# Shaping a minibinder against an Orientia glutaredoxin domain

The starting design is an 88-residue helical minibinder that rests its second and third helices against a glutaredoxin domain-containing protein from Orientia tsutsugamushi. All structures and binding effects described here are computed, and none has been measured.

Target sequence: MKKSELQDEDFMIYDDDNIYIYTKPTCPYCLNAKSLLNQKSVSFKEIDISNNQQLHEKLKQATSQTTVPYIFIYGQFIGGYMQLQDLDNTDKLDELLAHK

Starting binder sequence: SRLKRRIIKIIEALERLVIKVIELIDPADRRQLIGYFGMLFEKALKVYKLAENDDEDAEKELKNLEDDYEDFEEFANDLLKKYKKKAQ

The two are predicted to dock like this:
Amino acid sequence: MKKSELQDEDFMIYDDDNIYIYTKPTCPYCLNAKSLLNQKSVSFKEIDISNNQQLHEKLKQATSQTTVPYIFIYGQFIGGYMQLQDLDNTDKLDELLAHK
Amino acid sequence: SRLKRRIIKIIEALERLVIKVIELIDPADRRQLIGYFGMLFEKALKVYKLAENDDEDAEKELKNLEDDYEDFEEFANDLLKKYKKKAQ
């Protein structure tokens, strides 16, 4: 099966070369997640899902998470802001960001 | 209509969460919570107008609004947890 068989150009969860964050502009946790990644000086791609209910349903199905943000680092699903923050607080985020 | 009633129930649920949380939290968190509520309230009014006009997008946008409610509920409940820990 191809990674793109899910039929949405923005469904990039299998791309192991990049960092993706799926967001809504209304959610403060999305801002917090972006701020944390910016503090690490990494490039990431933001995909606004506010007007793409089909993409959001695909994300829910793939991750079992129902809330934004959805954070993927080099193809690995991290979760939301709290999970990203926990990795940073336990000194694991820098290791993850250094690997591909 | 059924869609308008569902939208009103979402607005009422958002209000109940704000009331539950607002008096327990610091002013900065209050501003953030009220701002978030305001944005979702504005979205709810737009979806209500779609439903009122029998717009074909009303049900899709209502589903998006229901997803937004889940995001807000998580945020509000996390604030409750944060301040309950401080009160101990």
């Amino acid at each position: 099966m191809k990674k793109s068989e899910l039929q949405d150009e923005d469904f990039m969860i299998y791309d192991d070369d990049n960092i993706y964050i799926y967001t809504k502009p209304t959610c403060p946790y999305c801002l917090n997640a972006k701020s944390l990644l910016n503090q690490k000086s990494v490039s990431f791609k933001e995909i606004d899902i506010s007007n793409n209910q089909q993409l959001h349903e695909k994300l829910k199905q793939a991750t079992s998470q129902t809330t934004v943000p959805y954070i993927f680092i080099y193809g690995q699903f991290i979760g939301g802001y709290m999970q990203l923050q926990d990795l940073d607080n336990t000194d694991k985020l820098d290791e993850l960001l250094a690997h591909k | 209509s059924r869609l308008k009633r569902r939208i009103i129930k979402i607005i009422e649920a958002l209000e109940r969460l704000v009331i539950k949380v607002i008096e327990l939290i610091d002013p900065a968190d209050r501003r953030q919570l009220i701002g978030y509520f305001g944005m979702l309230f504005e979205k709810a009014l737009k979806v209500y107008k779609l439903a009122e006009n029998d717009d074909e997008d009303a049900e899709k946008e209502l589903k998006n609004l229901e997803d937004d409610y889940e995001d807000f509920e998580e945020f509000a409940n996390d604030l409750l947890k944060k301040y309950k820990k401080k009160a101990q």

From helix 2, binder residues Q32, Y36, M39 and L40 cover the target's T26, C27 and P28. From helix 3, D68 and D71 form salt bridges with target K24, E70 and E74 hydrogen-bond to target T66 and T67, and F75 and D78 lie against target Y29.

Each candidate is made from the best design so far, called the reference, and compared with it. Swaps always refer to binder residues.

## 1. Y36I

Binder Y36, on helix 2, lies across target T26, C27 and P28. Replacing it with isoleucine is predicted to be deleterious, so the starting design remains the reference.

I36 keeps T26 and P28 but misses C27. Elsewhere a few polar contacts appear, but binder D71 loses its salt bridge to target K24 and binder F75 leaves target Y29. A short, branched side chain probably covers this patch less well than a flat ring.

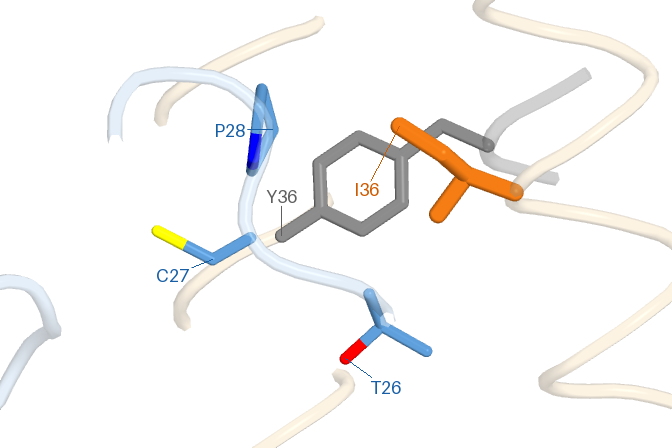
Y36I beside target T26, C27 and P28, with the old side chain in gray, the new one in orange and target residues in blue. Dashes in these pictures mark polar contacts in a single prediction; a bond that most other predictions lack is treated as absent in the text.

## 2. D78Y

On helix 3, binder D78 rests against target Y29 and hydrogen-bonds to it. Tyrosine here brings a large predicted loss and is rejected.

The candidate has no reliable docked arrangement, so its contacts cannot be read. One possibility is that a bulky ring has too little room beside Y29.

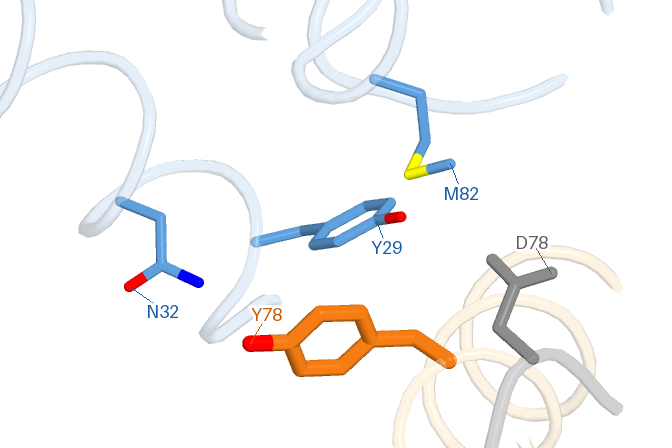
D78Y with target Y29, N32 and M82.

## 3. E74L

Binder E74 touches target Y29 and T67 and hydrogen-bonds to the latter. The swap to leucine is predicted to be neutral and is not kept.

L74 touches both residues without the hydrogen bond. Either that bond is worth little, or nonpolar packing makes up for it.

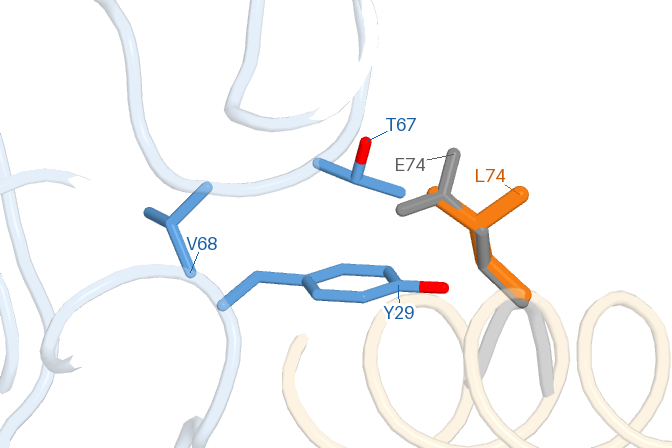
E74L with target Y29, T67 and V68.

## 4. L40V/D68E

Binder L40 leans on target T26, while binder D68 pairs with target K24. With both swapped, the modelled interface deteriorates, and the reference stands.

The shorter V40 makes no consistent contact. E68 keeps the negative charge but hydrogen-bonds to T26 instead of pairing with K24. Either change could account for the result.

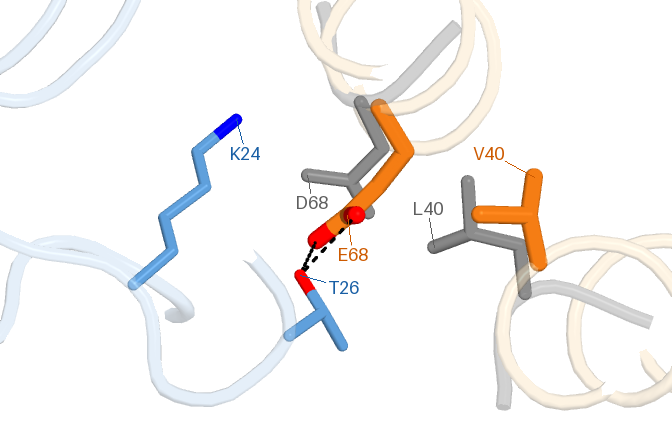
L40V/D68E with target K24 and T26.

## 5. E74H/D78G

Both of these binder acids lie against target Y29, with E74 hydrogen-bonded to target T67 and D78 to Y29 itself. The double swap is expected to help, and this candidate becomes the reference.

H74 packs against Y29 and T67, while G78 only grazes Y29 and target M82. Binder N64 gains a hydrogen bond to the backbone of target S50, and binder D71 now packs against target V68. A ring at 74 and free space at 78 may let the helix settle better, although neither swap can be credited alone.

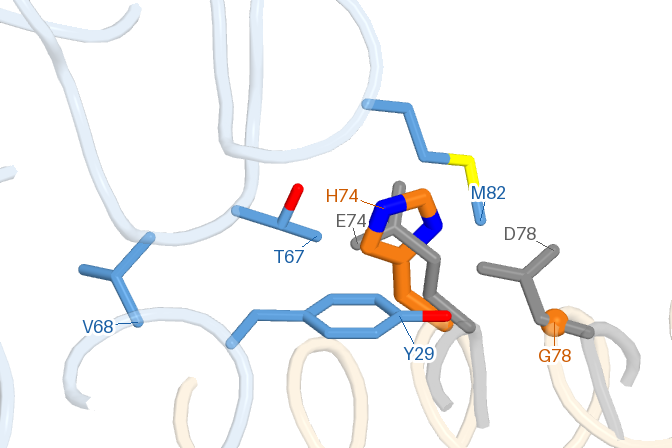
E74H/D78G with target Y29, T67, V68 and M82.

## 6. I7V

Binder I7 sits on helix 1 and has no lasting contact with the target. Trimming it to valine leaves predicted binding about unchanged, and isoleucine stays.

V7 does not engage the target either, as expected of a conservative swap away from the interface.

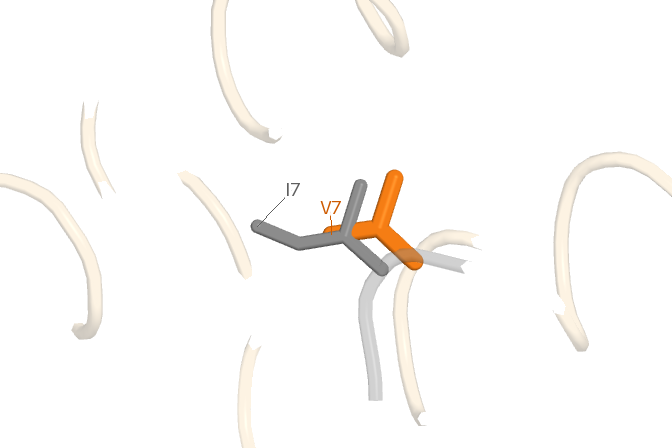
I7V, with no target residue near enough to be shown.

## 7. E70D

Binder E70 hydrogen-bonds to target T66. Shortening it to aspartate is predicted to be neutral, so the reference is unchanged.

D70 loses the bond and only brushes target T67. This suggests that the link to T66 contributes little.

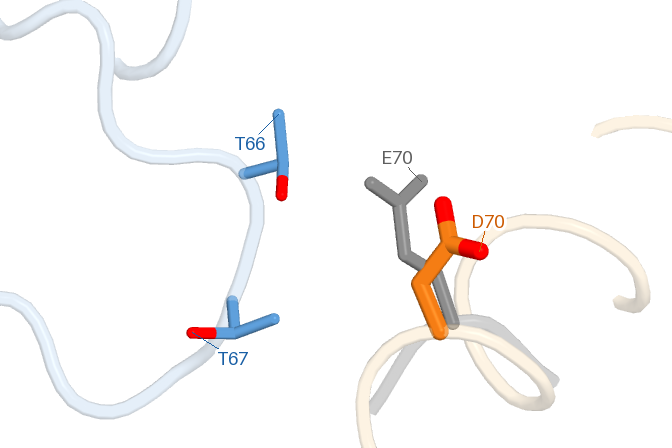
E70D with target T66 and T67.

## 8. D67S

Binder D67 forms a salt bridge with target K60 but also sits close to the like charge of target E57. With serine the modelled interface improves, and D67S is carried forward.

S67 hydrogen-bonds to target K24, while binder E70 lets go of target T66. A small, uncharged hydroxyl probably suits this mixed surface because it avoids repulsion from E57 and gives K24 another partner, together outweighing the lost salt bridge.

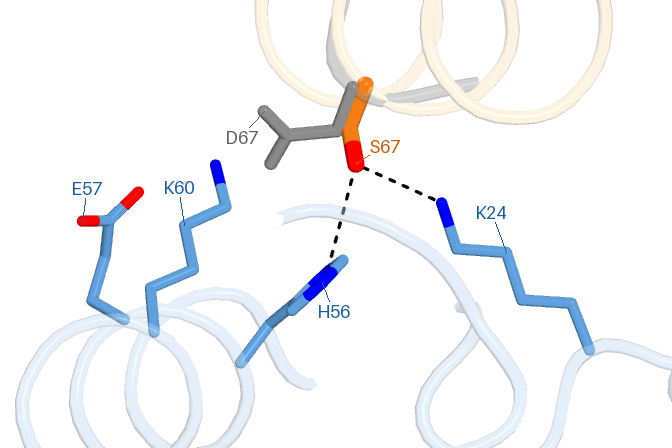
D67S with target K24, H56, E57 and K60.

## 9. D68Q/L79Q

Binder D68 is salt-bridged to target K24, and binder L79 just reaches target Y29. Turning both into glutamine is expected to hurt badly, and the candidate is dropped.

No trustworthy binding arrangement emerges. Removing the charge opposite K24 is a plausible cause, but a polar residue at 79 might also disturb the binder's own packing.

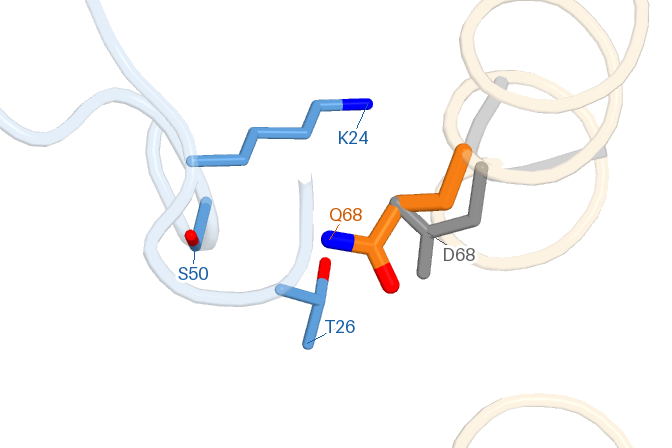
D68Q, overlaid on the reference's pose, with target K24, T26 and S50.

## 10. N64S

In the current reference, binder N64 packs against target Q53 and hydrogen-bonds to it. Serine gives neither a predicted gain nor a loss and is not adopted.

S64 only skims target S50 and Q53. The backbone of binder K60 also loses a hydrogen bond to Q53, while binder E70 gains a salt bridge with the target's K60. These peripheral polar contacts appear to be interchangeable.

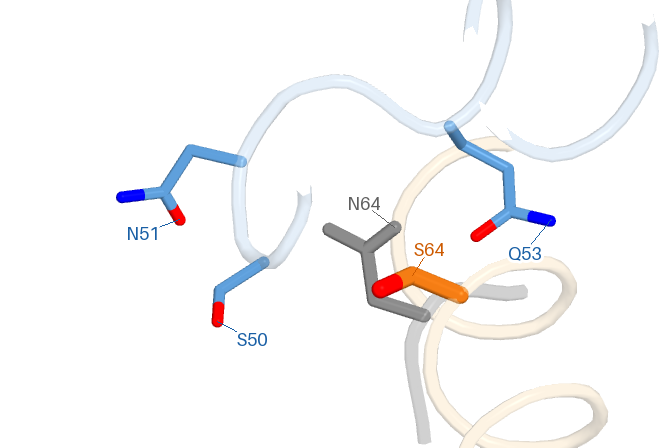
N64S with target S50, N51 and Q53.

## 11. Q32M/K63Q

Binder Q32 rests on target P28, and binder K63 makes only glancing contact with target Q53. The pair of swaps is predicted to be neutral and is set aside.

M32 and Q63 reproduce those contacts. Both positions seem tolerant, though opposing effects could have cancelled.

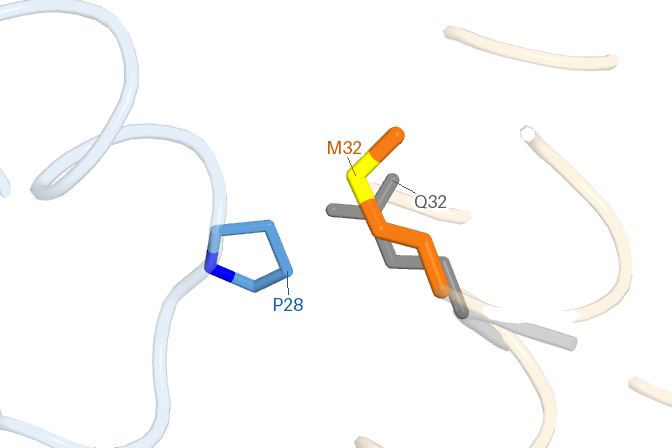
Q32M with target P28.

## 12. Y36E

Binder Y36 still spans target T26, C27 and P28. Glutamate is predicted to be strongly deleterious, and the reference holds.

The candidate cannot be placed on the target with confidence. The likely problem is that a carboxylate is costly to bury against an uncharged patch and offers no ring to pack on the proline.

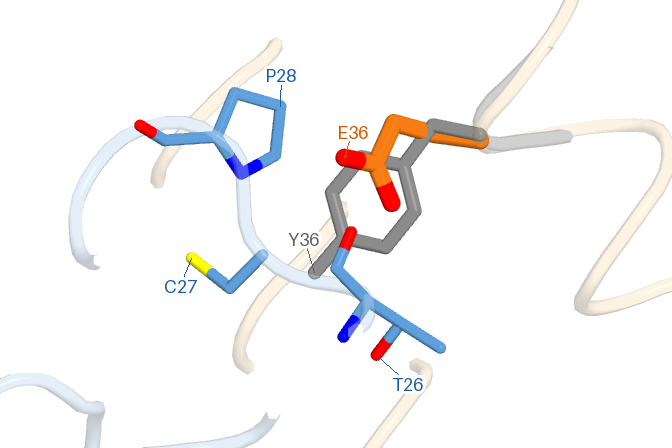
Y36E, overlaid on the reference's pose, with target T26, C27 and P28.

## 13. Y36R

This candidate replaces the same tyrosine, over target T26, C27 and P28, with arginine. The modelled interface deteriorates sharply, so the swap is discarded.

Again there is no dependable docked structure. With both charges faring poorly, the patch appears to call for an uncharged side chain.

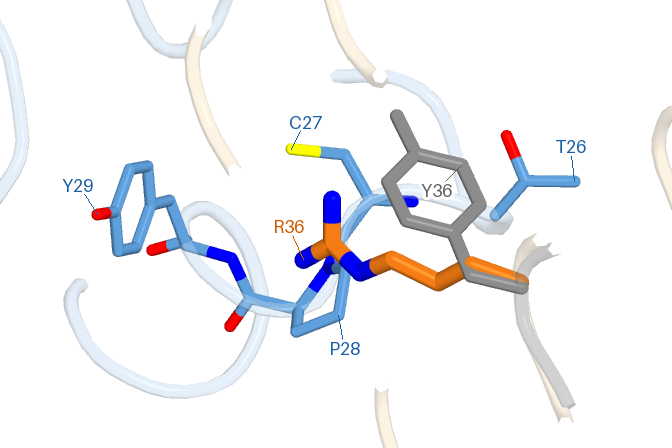
Y36R, overlaid on the reference's pose, with target T26, C27, P28 and Y29.

## 14. Y36F

Here the tyrosine covering target T26, C27 and P28 becomes phenylalanine. The swap is predicted to be beneficial and joins the reference.

F36 touches the same residues, so the contacts alone do not explain the gain. Phenylalanine may keep the coverage that isoleucine lacks while avoiding the cost of partly burying a hydroxyl. A nonpolar aromatic preference fits every variant tried here.

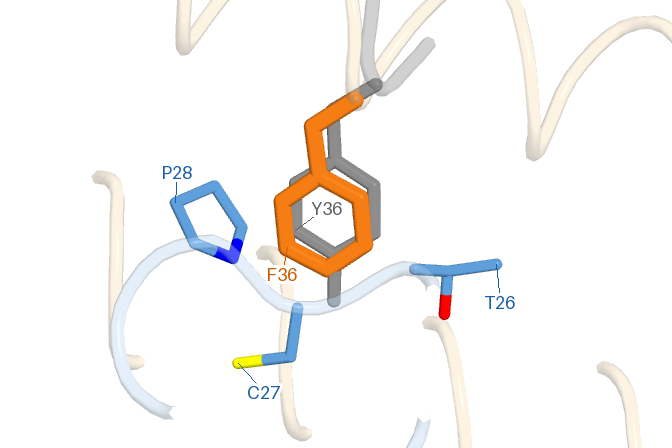
Y36F with target T26, C27 and P28.

## 15. D68G

Binder D68, still paired with target K24, is now swapped on its own. Glycine brings a predicted loss, and aspartate is retained.

G68 makes only marginal contact with K24. All candidates that replace D68 do worse, which points to the value of its salt bridge, though glycine may also loosen the helix.

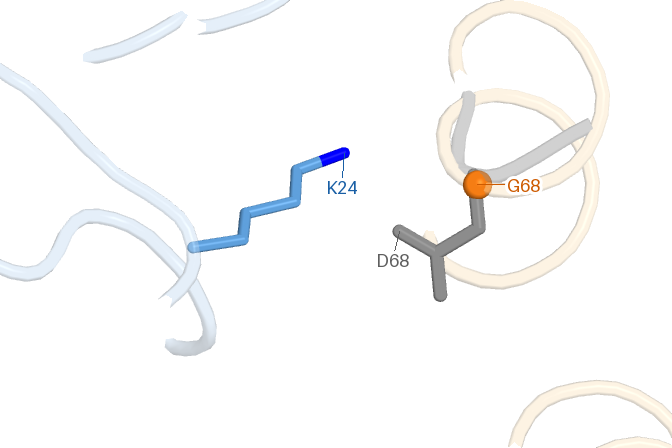
D68G with target K24.

## 16. D71H/F75A

Binder D71 pairs with target K24, touches T67 and hydrogen-bonds to the backbone of V68. Binder F75 packs against target P28 and Y29. Swapping both is expected to hurt severely, and neither swap is kept.

No credible complex is obtained. The candidate removes a well-connected acid and a large nonpolar surface at once, so their shares of the loss cannot be separated.

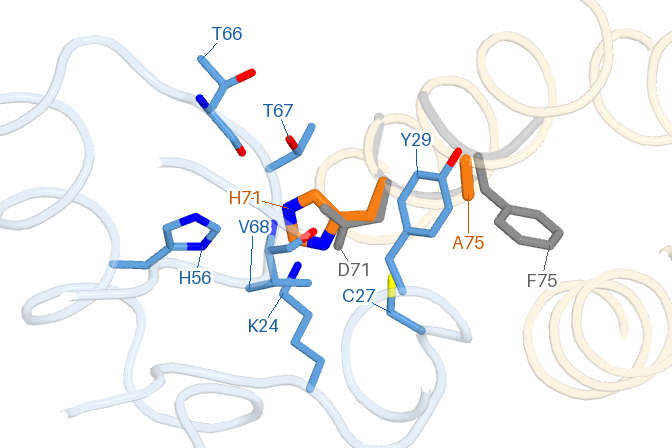
D71H/F75A, overlaid on the reference's pose, with target K24, C27, Y29, H56, T66, T67 and V68.

## The best design

The best design is candidate 14, which carries Y36F/D67S/E74H/D78G. It shows a large predicted gain over the start, and its interface is modelled with confidence.

Final binder sequence: SRLKRRIIKIIEALERLVIKVIELIDPADRRQLIGFFGMLFEKALKVYKLAENDDEDAEKELKNLESDYEDFEHFANGLLKKYKKKAQ

In this model, binder H74 also reaches target M82, binder Q32 hydrogen-bonds to target N32, and binder E70 again bonds to target T66.

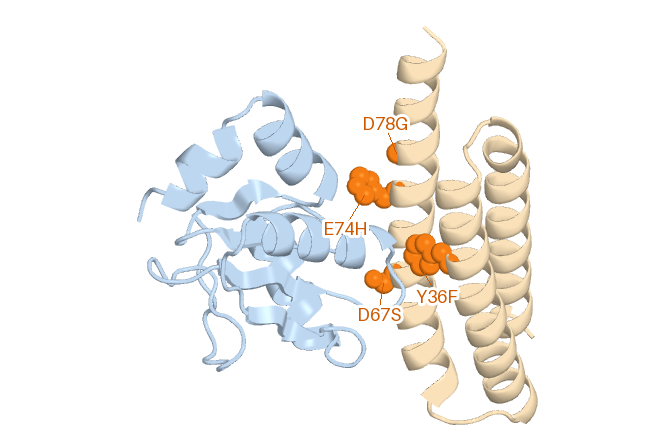
The final complex, with the target in pale blue, the binder in pale orange and side chains that differ from the start as orange spheres.

## What this target wants

The predictions favor nonpolar cover for the target's T26, C27, P28 and Y29. Phenylalanine is the best residue tried at binder position 36, flanked by M39 and F75. Charge at 36 is strongly disfavored, and isoleucine falls short of the ring.

They also favor a polar cluster around target K24: serine at binder position 67, away from any charge conflict with target E57, and aspartates at 68 and 71. D71 additionally holds the backbone of target V68. It is best preserved along with F75, although the two are tested only together.

Near target Y29, the favored combination is histidine at binder position 74 with glycine at 78, and tyrosine at 78 is to be avoided. Binder positions 7, 32, 63, 64 and 70 tolerate the swaps tried, with no predicted benefit.